# A nanobody against a bacterial DUF4160 domain

The surface covered by this nanobody (VHH) joins two parts of a bacterial DUF4160 domain-containing protein: a strand near the N-terminus and a helical stretch near the C-terminus. Nonpolar side chains lie side by side there, among charged ones. All structures here are computer models, and all binding effects are predicted from them rather than measured.

Target: MPVILRFKGYRFFFYSNEGAPLEPAHIHIRGTDGEAKFWLTPEVLLARNDGFNARDLKELVGVVEENRKLLMEAWNDYFA

Starting nanobody: EVQLVESGGGLVQAGGSLRLSCVASGITISKKLIAWYRQPPGNERDWVATIIKEYITYADSVKGRFTVSRDNAKNTLYLQMNSLEPEDTATYYCWDLKNDIWGQGTLVTVSS

A model of the two together, with the target as the first chain:
């Protein structure tokens, strides 16, 4: 479970066995209160939220958007 | 074989600077995601920074003090650490995402 970056107590990561079939590029975020999944392409969109409230999700969306290019390149490096 | 070797650690006084190196072999470091982590004594490894291509992101605790750079000709990643504080004391590692390979680490001790 490779962690690409952290923000506060949140971890931004990929599942290593994900991709049969390979999904569009995305990032998982885990924190104390839950886990979320965001699509990275064609734009940042929430795919799943399991436990985070709206305020935390809004903050997390901002971090994903700020790092979108880095996360896309990380995805391509890991799954290519 | 992918291999990462950190160096440049040592003893430095608070407020000082130190530059760490991570020399890679078996991969082309300019095209891979490489991260710096650190492990303070008695604690788990903690994320410091990530670089892939021209994109770099830092942990909040080191923003403005630490800078990642790369020398592609030497296949080497650098971590420039400025304004060092005792809480920066740790063994510093570089990590290759794709292969899940860690270096052996280099110890940085910041005295007050």
């Amino acid at each position: 479970m490779p962690v690409i970056l952290r923000f506060k107590g949140y971890r931004f990561f990929f599942y290593s066995n994900e991709g049969a079939p390979l999904e569009p590029a995305h990032i998982h975020i885990r924190g104390t209160d839950g886990e979320a999944k965001f699509w990275l392409t064609p734009e940042v969109l929430l795919a799943r939220n399991d436990g985070f409230n709206a305020r935390d999700l809004k903050e997390l969306v901002g971090v994903v958007e700020e790092n979108r290019k880095l996360l896309m390149e990380a995805w391509n490096d890991y799954f290519a | 074989e992918v291999q990462l070797v950190e160096s440049g650690g040592g003893l430095v006084q608070a407020g000082g600077s130190l530059r760490l190196s991570c020399v890679a072999s078996g991969i082309t470091i300019s095209k891979k995601l490489i991260a710096w982590y650190r492990q303070p004594p008695g604690n788990e490894r903690d994320w410091v920074a990530t670089i892939i291509k021209e994109y770099i992101t830092y942990a909040d605790s080191v923003k403005g003090r630490f800078t990642v750079s790369r020398d592609n000709a030497k296949n080497t990643l650098y971590l420039q650490m400025n304004s060092l504080e005792p809480e920066d004391t740790a063994t510093y590692y570089c990590w290759d995402l794709k292969n899940d390979i860690w270096g052996q680490g280099t110890l940085v001790t910041v005295s007050s």

Residues are numbered sequentially along each chain, without an antibody numbering scheme. On the target, Pro2 and Val3 lead into the strand residues Ile4, Leu5 and Arg6, while the helical stretch presents Asn67, Lys69, Leu70, Glu73, Ala74, Asp77 and Tyr78. All mutations are in the binder. Each candidate is made from the best design so far and replaces it only if predicted to bind better.

## L33F/I52K/K98G

In the binder, Leu33 of CDR1 touches target Ile4 and Ala74 and makes a backbone hydrogen bond to Asp77. Ile52 of CDR2 lies against Leu70, Glu73 and Asp77. Lys98 of CDR3 contacts Asp77 and Tyr78 and hydrogen-bonds to the target's C-terminal backbone.

Versus the starting design, L33F/I52K/K98G is predicted to be a far weaker binder, with no reliable binding mode. Added bulk, a charge beside Leu70 and a deleted side chain could each contribute.

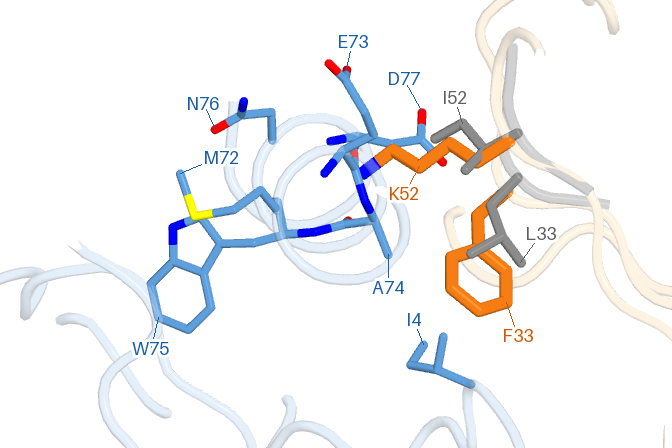
I52K and L33F, overlaid on the earlier pose near target Ile4, Glu73, Ala74 and Asp77, with old side chains gray, new ones orange and target residues blue. In every panel, a dashed line is a polar contact in that particular model; a bond that most other predictions lack is treated as absent in the text.

## T57V

Binder Thr57, in CDR2, rests on target Leu5 and Leu70 and hydrogen-bonds to Asn67.

In the models, T57V helps binding, and it is carried forward. Valine loses the hydrogen bond but keeps both leucine contacts. It has nearly threonine's shape, with a methyl replacing the hydroxyl, so a nonpolar group probably suits this spot better.

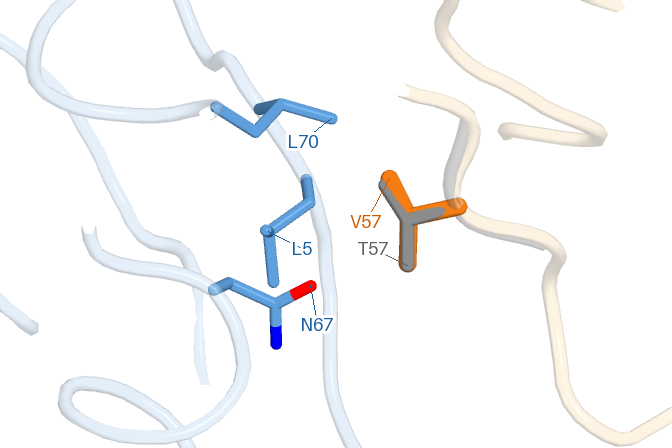
T57V with target Leu5, Asn67 and Leu70.

## I52V/I56M/D100S

Binder Ile52 meets target Leu70, Glu73 and Asp77. Ile56, also in CDR2, only grazes Leu70, and Asp100 of CDR3 has no lasting contact.

I52V/I56M/D100S is a predicted improvement, and all three mutations are kept. Val52 touches Leu70, Glu73 and now Ala74, while Met56 and Ser100 stay peripheral. Binder Leu33 shifts from Ile4 toward Asp77 and Tyr78, Thr50 settles against Ile4, and Trp95 leaves Pro2. Binder Asp96 no longer lies near the like-charged Asp77. A closer fit or less repulsion may explain the gain, but no single mutation can be credited.

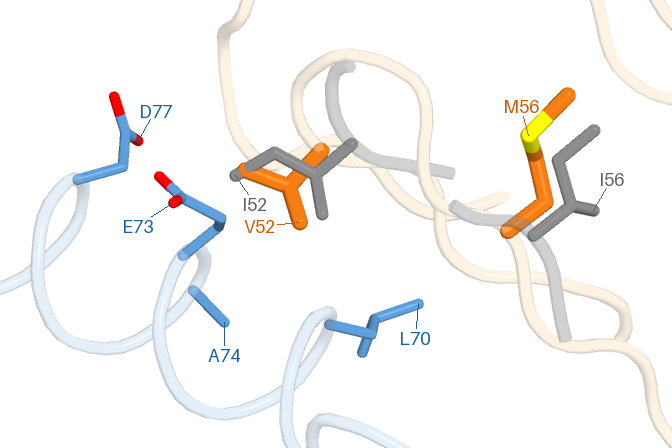
I52V and I56M with target Leu70, Glu73, Ala74 and Asp77.

## Y55E

Binder Tyr55, in CDR2, lies across target Lys69, Leu70 and Glu73.

When Y55E is introduced, predicted binding is greatly weakened, and the models settle on no dependable complex. Glutamate could pair with Lys69, but it probably covers this surface less well than a ring and brings negative charge near Glu73.

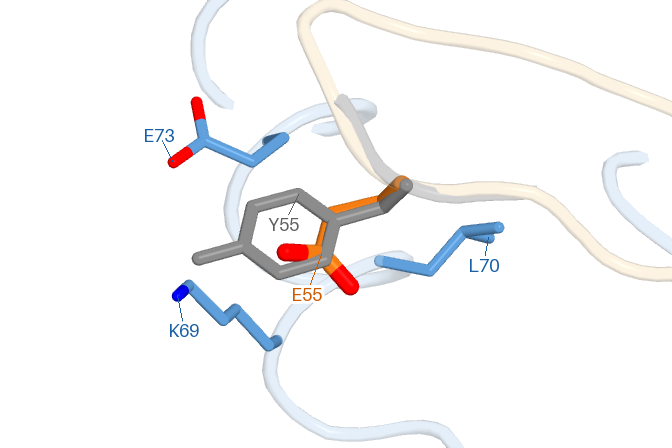
Y55E with target Lys69, Leu70 and Glu73.

## L97V

Binder Leu97, in CDR3, at this stage touches only target Pro2.

The prediction for L97V is a gain, and the mutation is retained. Val97 contacts both Pro2 and Tyr78. Binder Trp95 returns to Pro2, while Leu33 lets go of Tyr78. Valine may let the loop sit more favorably between the target's two ends.

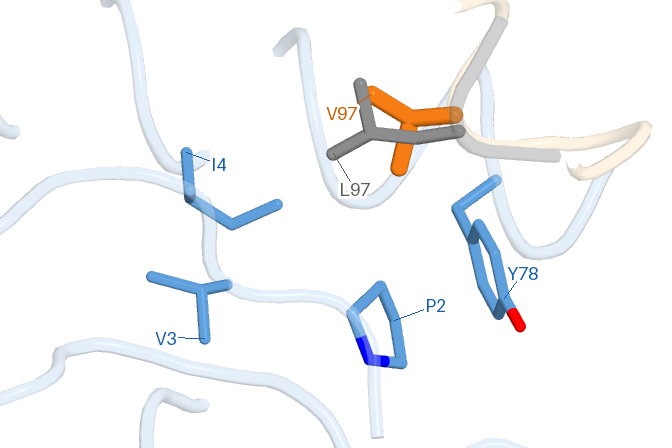
L97V with target Pro2, Val3, Ile4 and Tyr78.

## V57I

Binder Val57 sits against target Leu5 and Leu70.

Modeling suggests that V57I costs the binder affinity. Isoleucine touches the same leucines, so the contacts do not explain the loss; its extra carbon may be awkward to accommodate.

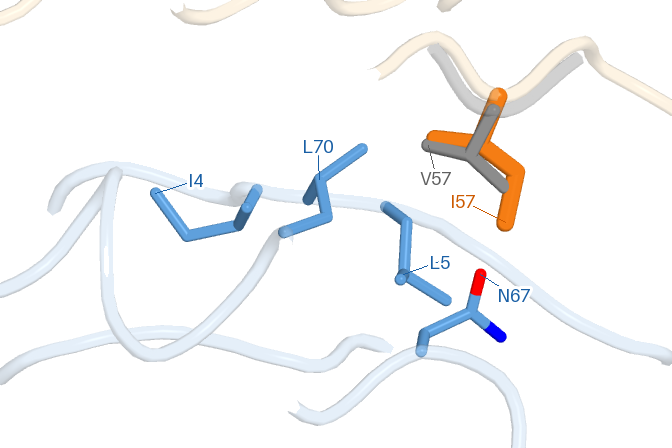
V57I with target Ile4, Leu5, Asn67 and Leu70.

## L33V/Y55E/W95M

Binder Leu33 now touches target Ala74 and Asp77, Tyr55 covers Lys69, Leu70 and Glu73, and Trp95 of CDR3 meets Pro2.

Versus the best design so far, L33V/Y55E/W95M is predicted to be the weaker binder. Val33 preserves leucine's contacts, and Glu55 forms a salt bridge with Lys69 but leaves Glu73. Met95 has no lasting partner. Packing also lapses between binder Lys32 and Asp77, Val52 and Ala74, and Val97 and Tyr78. The new salt bridge apparently cannot repay these losses.

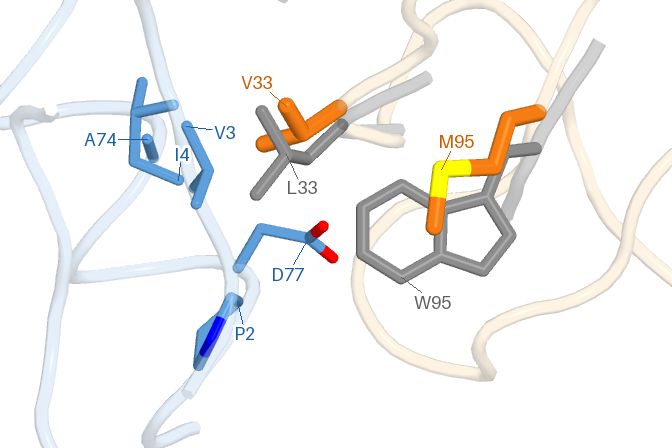
L33V and W95M with target Pro2, Ile4, Ala74 and Asp77.

## T50S/V52L/V97L

Binder Thr50, in CDR2, touches target Ile4 and hydrogen-bonds to its backbone. Val52 meets Leu70, Glu73 and Ala74, and Val97 spans Pro2 and Tyr78.

In the models, T50S/V52L/V97L hurts binding badly, leaving the docking uncertain. It reverses the favorable L97V, though leucine there was compatible with a modeled complex earlier. Losing threonine's methyl or enlarging residue 52 may therefore add to the damage.

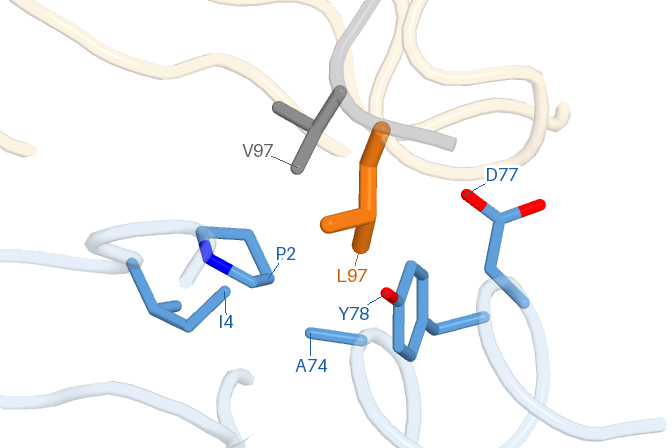
V97L with target Pro2, Ile4, Ala74, Asp77 and Tyr78.

## L33N

Binder Leu33 lies against target Ala74 and Asp77, with a backbone hydrogen bond to the latter.

L33N is a large predicted regression, without a trustworthy binding mode. Asparagine is close to leucine in size, so the likely problem is a polar amide against Ala74's methyl group.

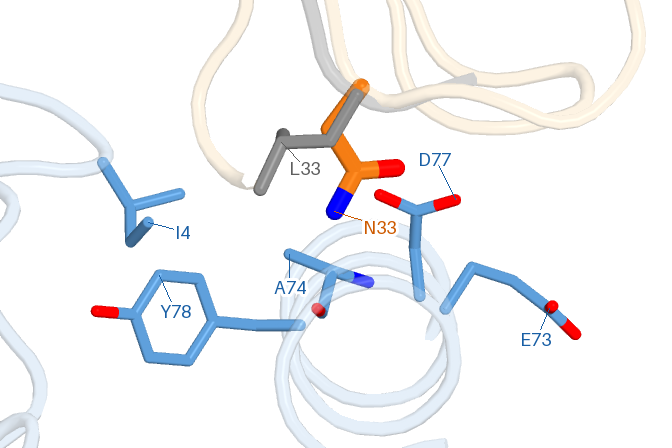
L33N, overlaid on the earlier pose near target Ile4, Ala74 and Asp77.

## L33A/V52S/K53A

Binder Leu33 and Val52 both touch target Ala74, while Lys53 of CDR2 lies along Glu73 and forms a salt bridge with it.

When L33A/V52S/K53A is introduced, predicted binding is much weaker and no clear complex emerges. Stripping nonpolar surface and a charge pair together probably leaves too little to hold the helix.

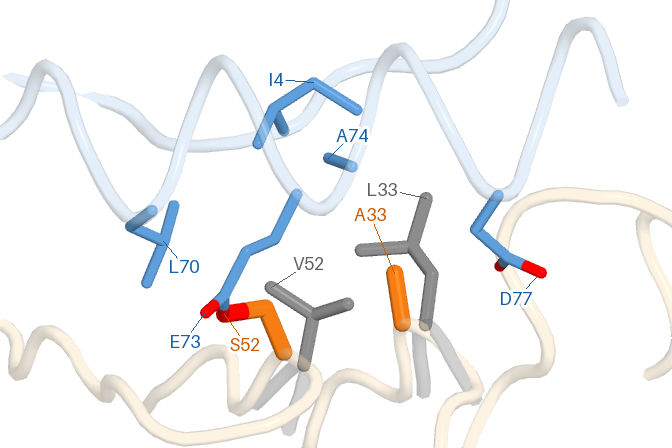
V52S and L33A with target Leu70, Glu73, Ala74 and Asp77.

## K32R

Binder Lys32, in CDR1, rests against target Asp77 and forms a salt bridge with it.

The prediction for K32R is essentially no change, so lysine stays. Arginine keeps the salt bridge without the packing, suggesting that the charge matters more than the group carrying it.

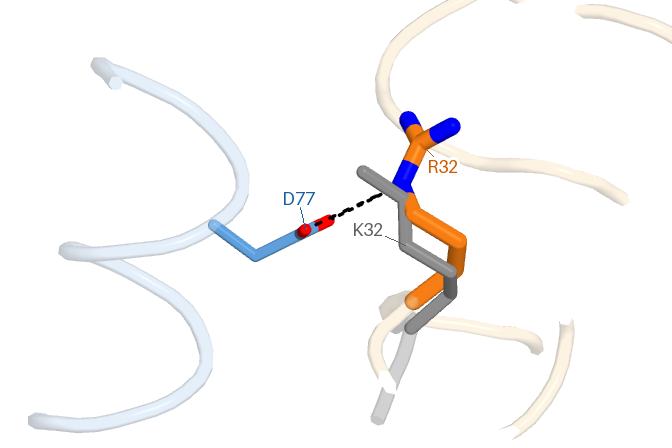
K32R with target Asp77.

## T50L/K53R/Y55M

In CDR2, binder Thr50 engages target Ile4, Lys53 pairs with Glu73, and Tyr55 covers Lys69, Leu70 and Glu73.

Modeling suggests that T50L/K53R/Y55M loses much affinity, and the binder cannot be placed reliably. Arginine conserves the charge, so likelier causes are the loss of threonine's hydroxyl beside the target backbone and of the tyrosine ring.

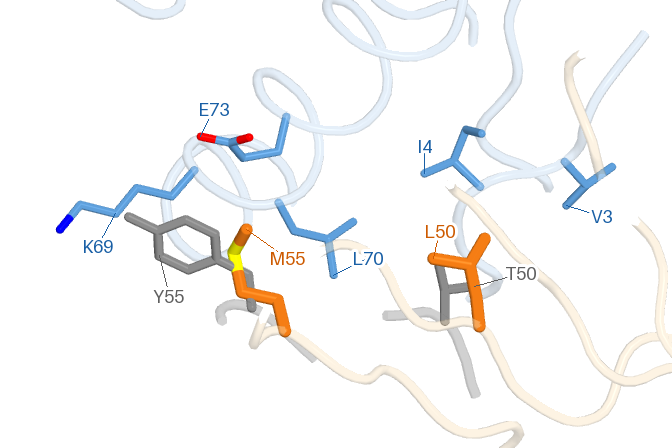
Y55M and T50L with target Ile4, Lys69, Leu70 and Glu73.

## V97F

Binder Val97 contacts target Pro2 and Tyr78.

Versus the best design so far, V97F is predicted to bind about equally well, and valine stays. Phenylalanine additionally reaches Val3 and Ile4. Binder Leu33 regains Ile4, and framework Tyr37 touches Pro2 and hydrogen-bonds to the Val3 backbone. However, binder Lys32 and Lys98 lose their packing against Asp77 and Tyr78, respectively. There is room for a ring, but gains at the N-terminus seem offset at the helix.

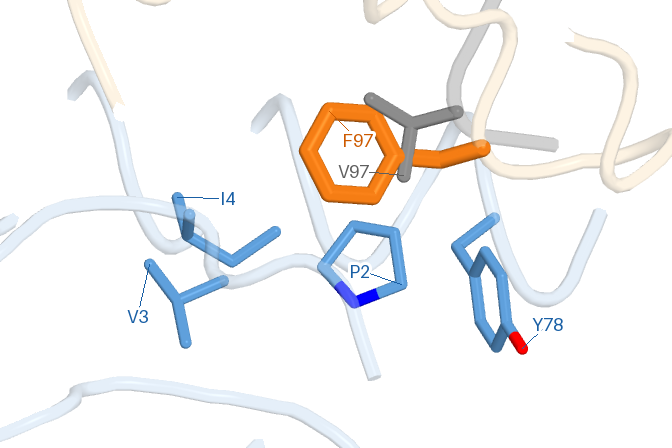
V97F with target Pro2, Val3, Ile4 and Tyr78.

## V52D/Y55W/V57L

Binder Val52, Tyr55 and Val57 all touch target Leu70, and the first two also meet Glu73.

In the models, V52D/Y55W/V57L hurts binding severely and yields no convincing complex. Aspartate puts a negative charge near Glu73 and nonpolar Leu70, while the larger side chains may crowd the helix. Their separate effects are unknown.

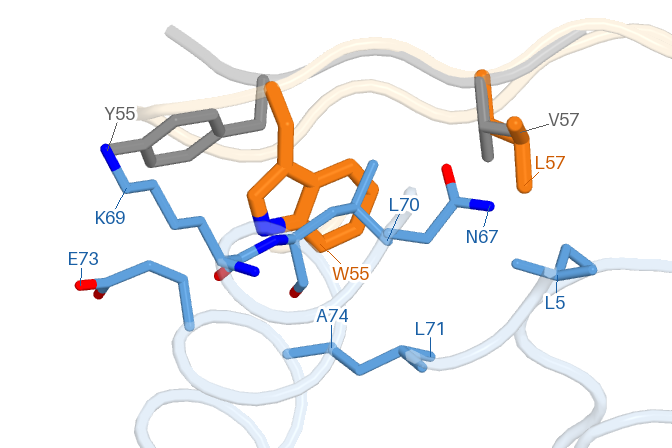
Y55W and V57L, overlaid on the earlier pose near target Leu5, Lys69, Leu70 and Glu73.

## Y55L/V97I/K98H

Binder Tyr55 covers target Lys69, Leu70 and Glu73, and Val97 meets Pro2 and Tyr78. Lys98 touches Tyr78 and now hydrogen-bonds to the Asp77 backbone.

Y55L/V97I/K98H is a large predicted regression. Leu55 and Ile97 keep their predecessors' partners. His98 still touches Tyr78 but loses the hydrogen bond, and binder Lys32 loses its packing against Asp77. A looser hold on the helix end may contribute, though these small changes hardly explain so large a drop.

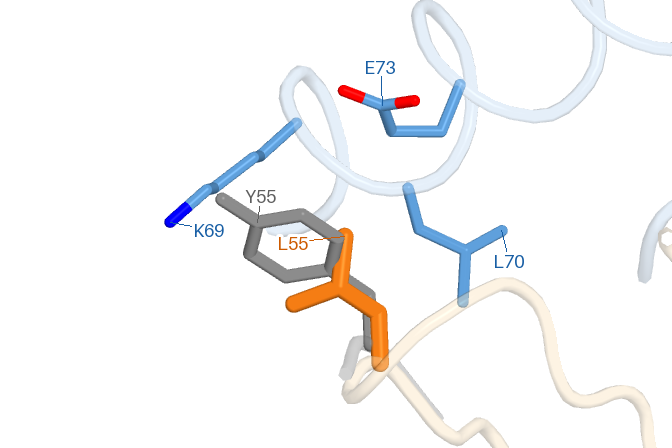
Y55L with target Lys69, Leu70 and Glu73.

## L33Y

Binder Leu33 fits against target Ala74 and Asp77.

When L33Y is introduced, predicted binding falls sharply and the binder's placement becomes uncertain. The ring is probably too bulky, which would also fit the earlier candidate containing Phe33.

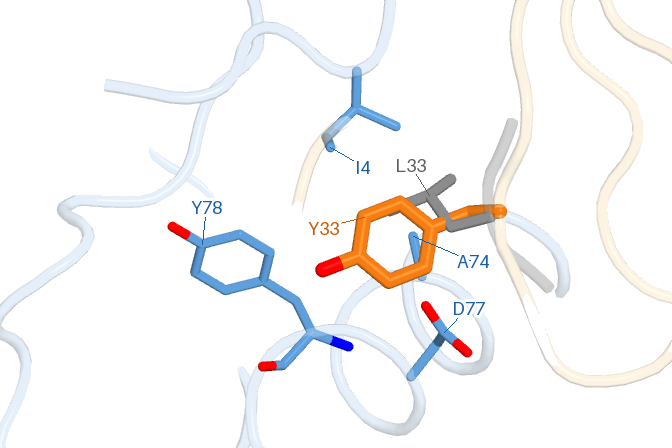
L33Y, overlaid on the earlier pose near target Ile4, Ala74, Asp77 and Tyr78.

## K53R

Binder Lys53 lies along target Glu73 and forms a salt bridge with it.

The prediction for K53R is no appreciable change, and lysine stays. Arginine reproduces both interactions, so either cation seems adequate. This also points to the other two mutations as the trouble in T50L/K53R/Y55M.

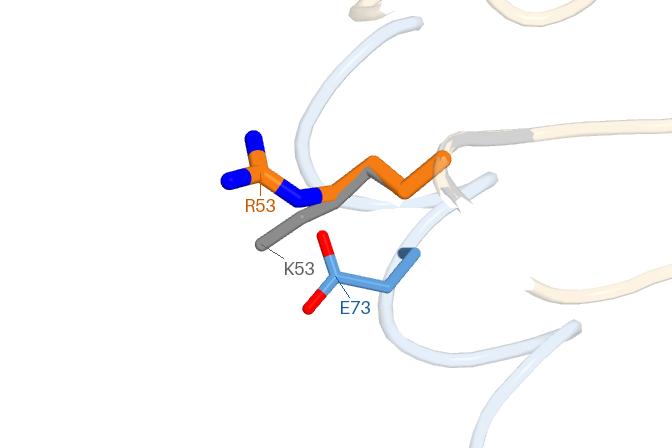
K53R with target Glu73.

## V52F

Binder Val52 nestles against target Leu70, Glu73 and Ala74.

Modeling suggests that V52F causes a large loss of affinity, with no well-defined complex. This close to the helix, a phenyl ring probably has no room.

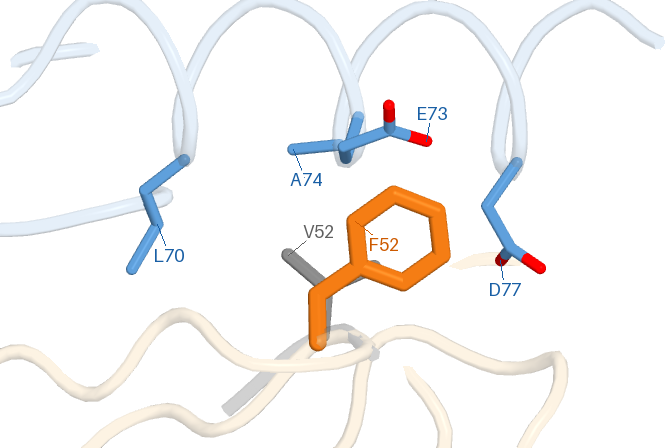
V52F, overlaid on the earlier pose near target Leu70, Glu73, Ala74 and Asp77.

## L33R

Binder Leu33 touches target Ala74 and acidic Asp77.

Versus the best design so far, L33R is predicted to be a far weaker binder, and no credible docking is found. Arginine might seem a partner for Asp77, but binder Lys32 already fills that role. A long, charged side chain probably fits poorly against Ala74.

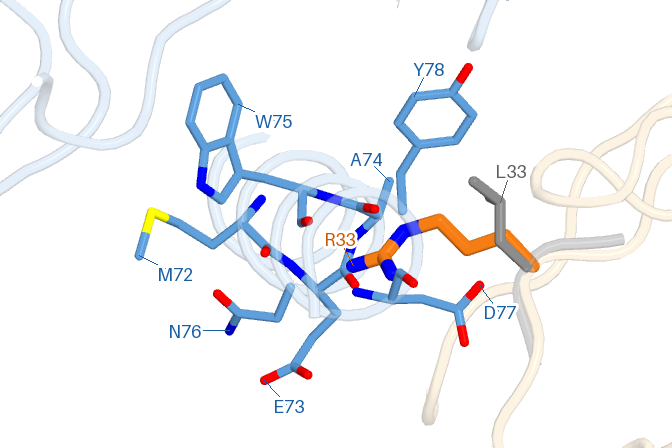
L33R, overlaid on the earlier pose near target Glu73, Ala74, Asp77 and Tyr78.

## The resulting design

The best design overall carries I52V/I56M/T57V/L97V/D100S. It is predicted to bind far better than the starting nanobody, and its interface is modeled with confidence.

Final nanobody: EVQLVESGGGLVQAGGSLRLSCVASGITISKKLIAWYRQPPGNERDWVATIVKEYMVYADSVKGRFTVSRDNAKNTLYLQMNSLEPEDTATYYCWDVKNSIWGQGTLVTVSS

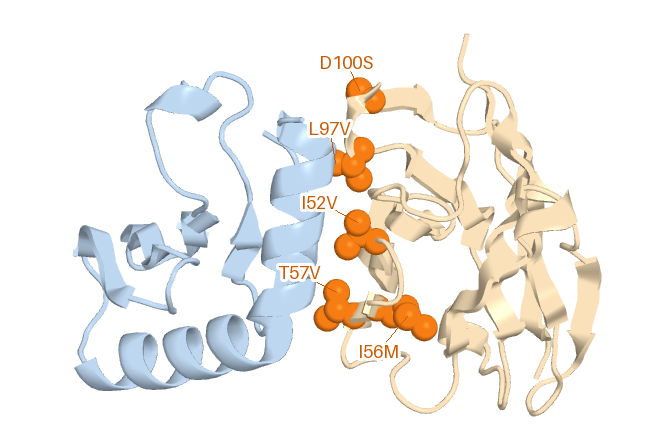
The whole final complex, with the target pale blue, the binder pale orange and side chains that differ from the start as orange spheres.

## What this target wants from a binder

The predictions favor compact, nonpolar side chains against target Leu5, Leu70 and Ala74: Leu33, Val52 and Val57 in the binder. They disfavor polar, charged or aromatic replacements at 33, a ring at 52, and even the step up to isoleucine at 57. Binder position 97, facing Pro2 and Tyr78, is more accommodating, with valine and phenylalanine about equal and valine preferred to leucine.

Around this core, the models favor positive charges at binder positions 32 and 53, opposite Asp77 and Glu73, where lysine and arginine serve alike. They also favor keeping Tyr55 across Lys69, Leu70 and Glu73, and avoiding glutamate there.

Binder Thr50 against Ile4, Trp95 against Pro2 and Lys98 at the helix end appear worth keeping, although each was changed only alongside other mutations. Framework Trp47, never varied, covers Leu5 and Arg6. Throughout, the predictions favor a close fit over added bulk or an extra polar bond.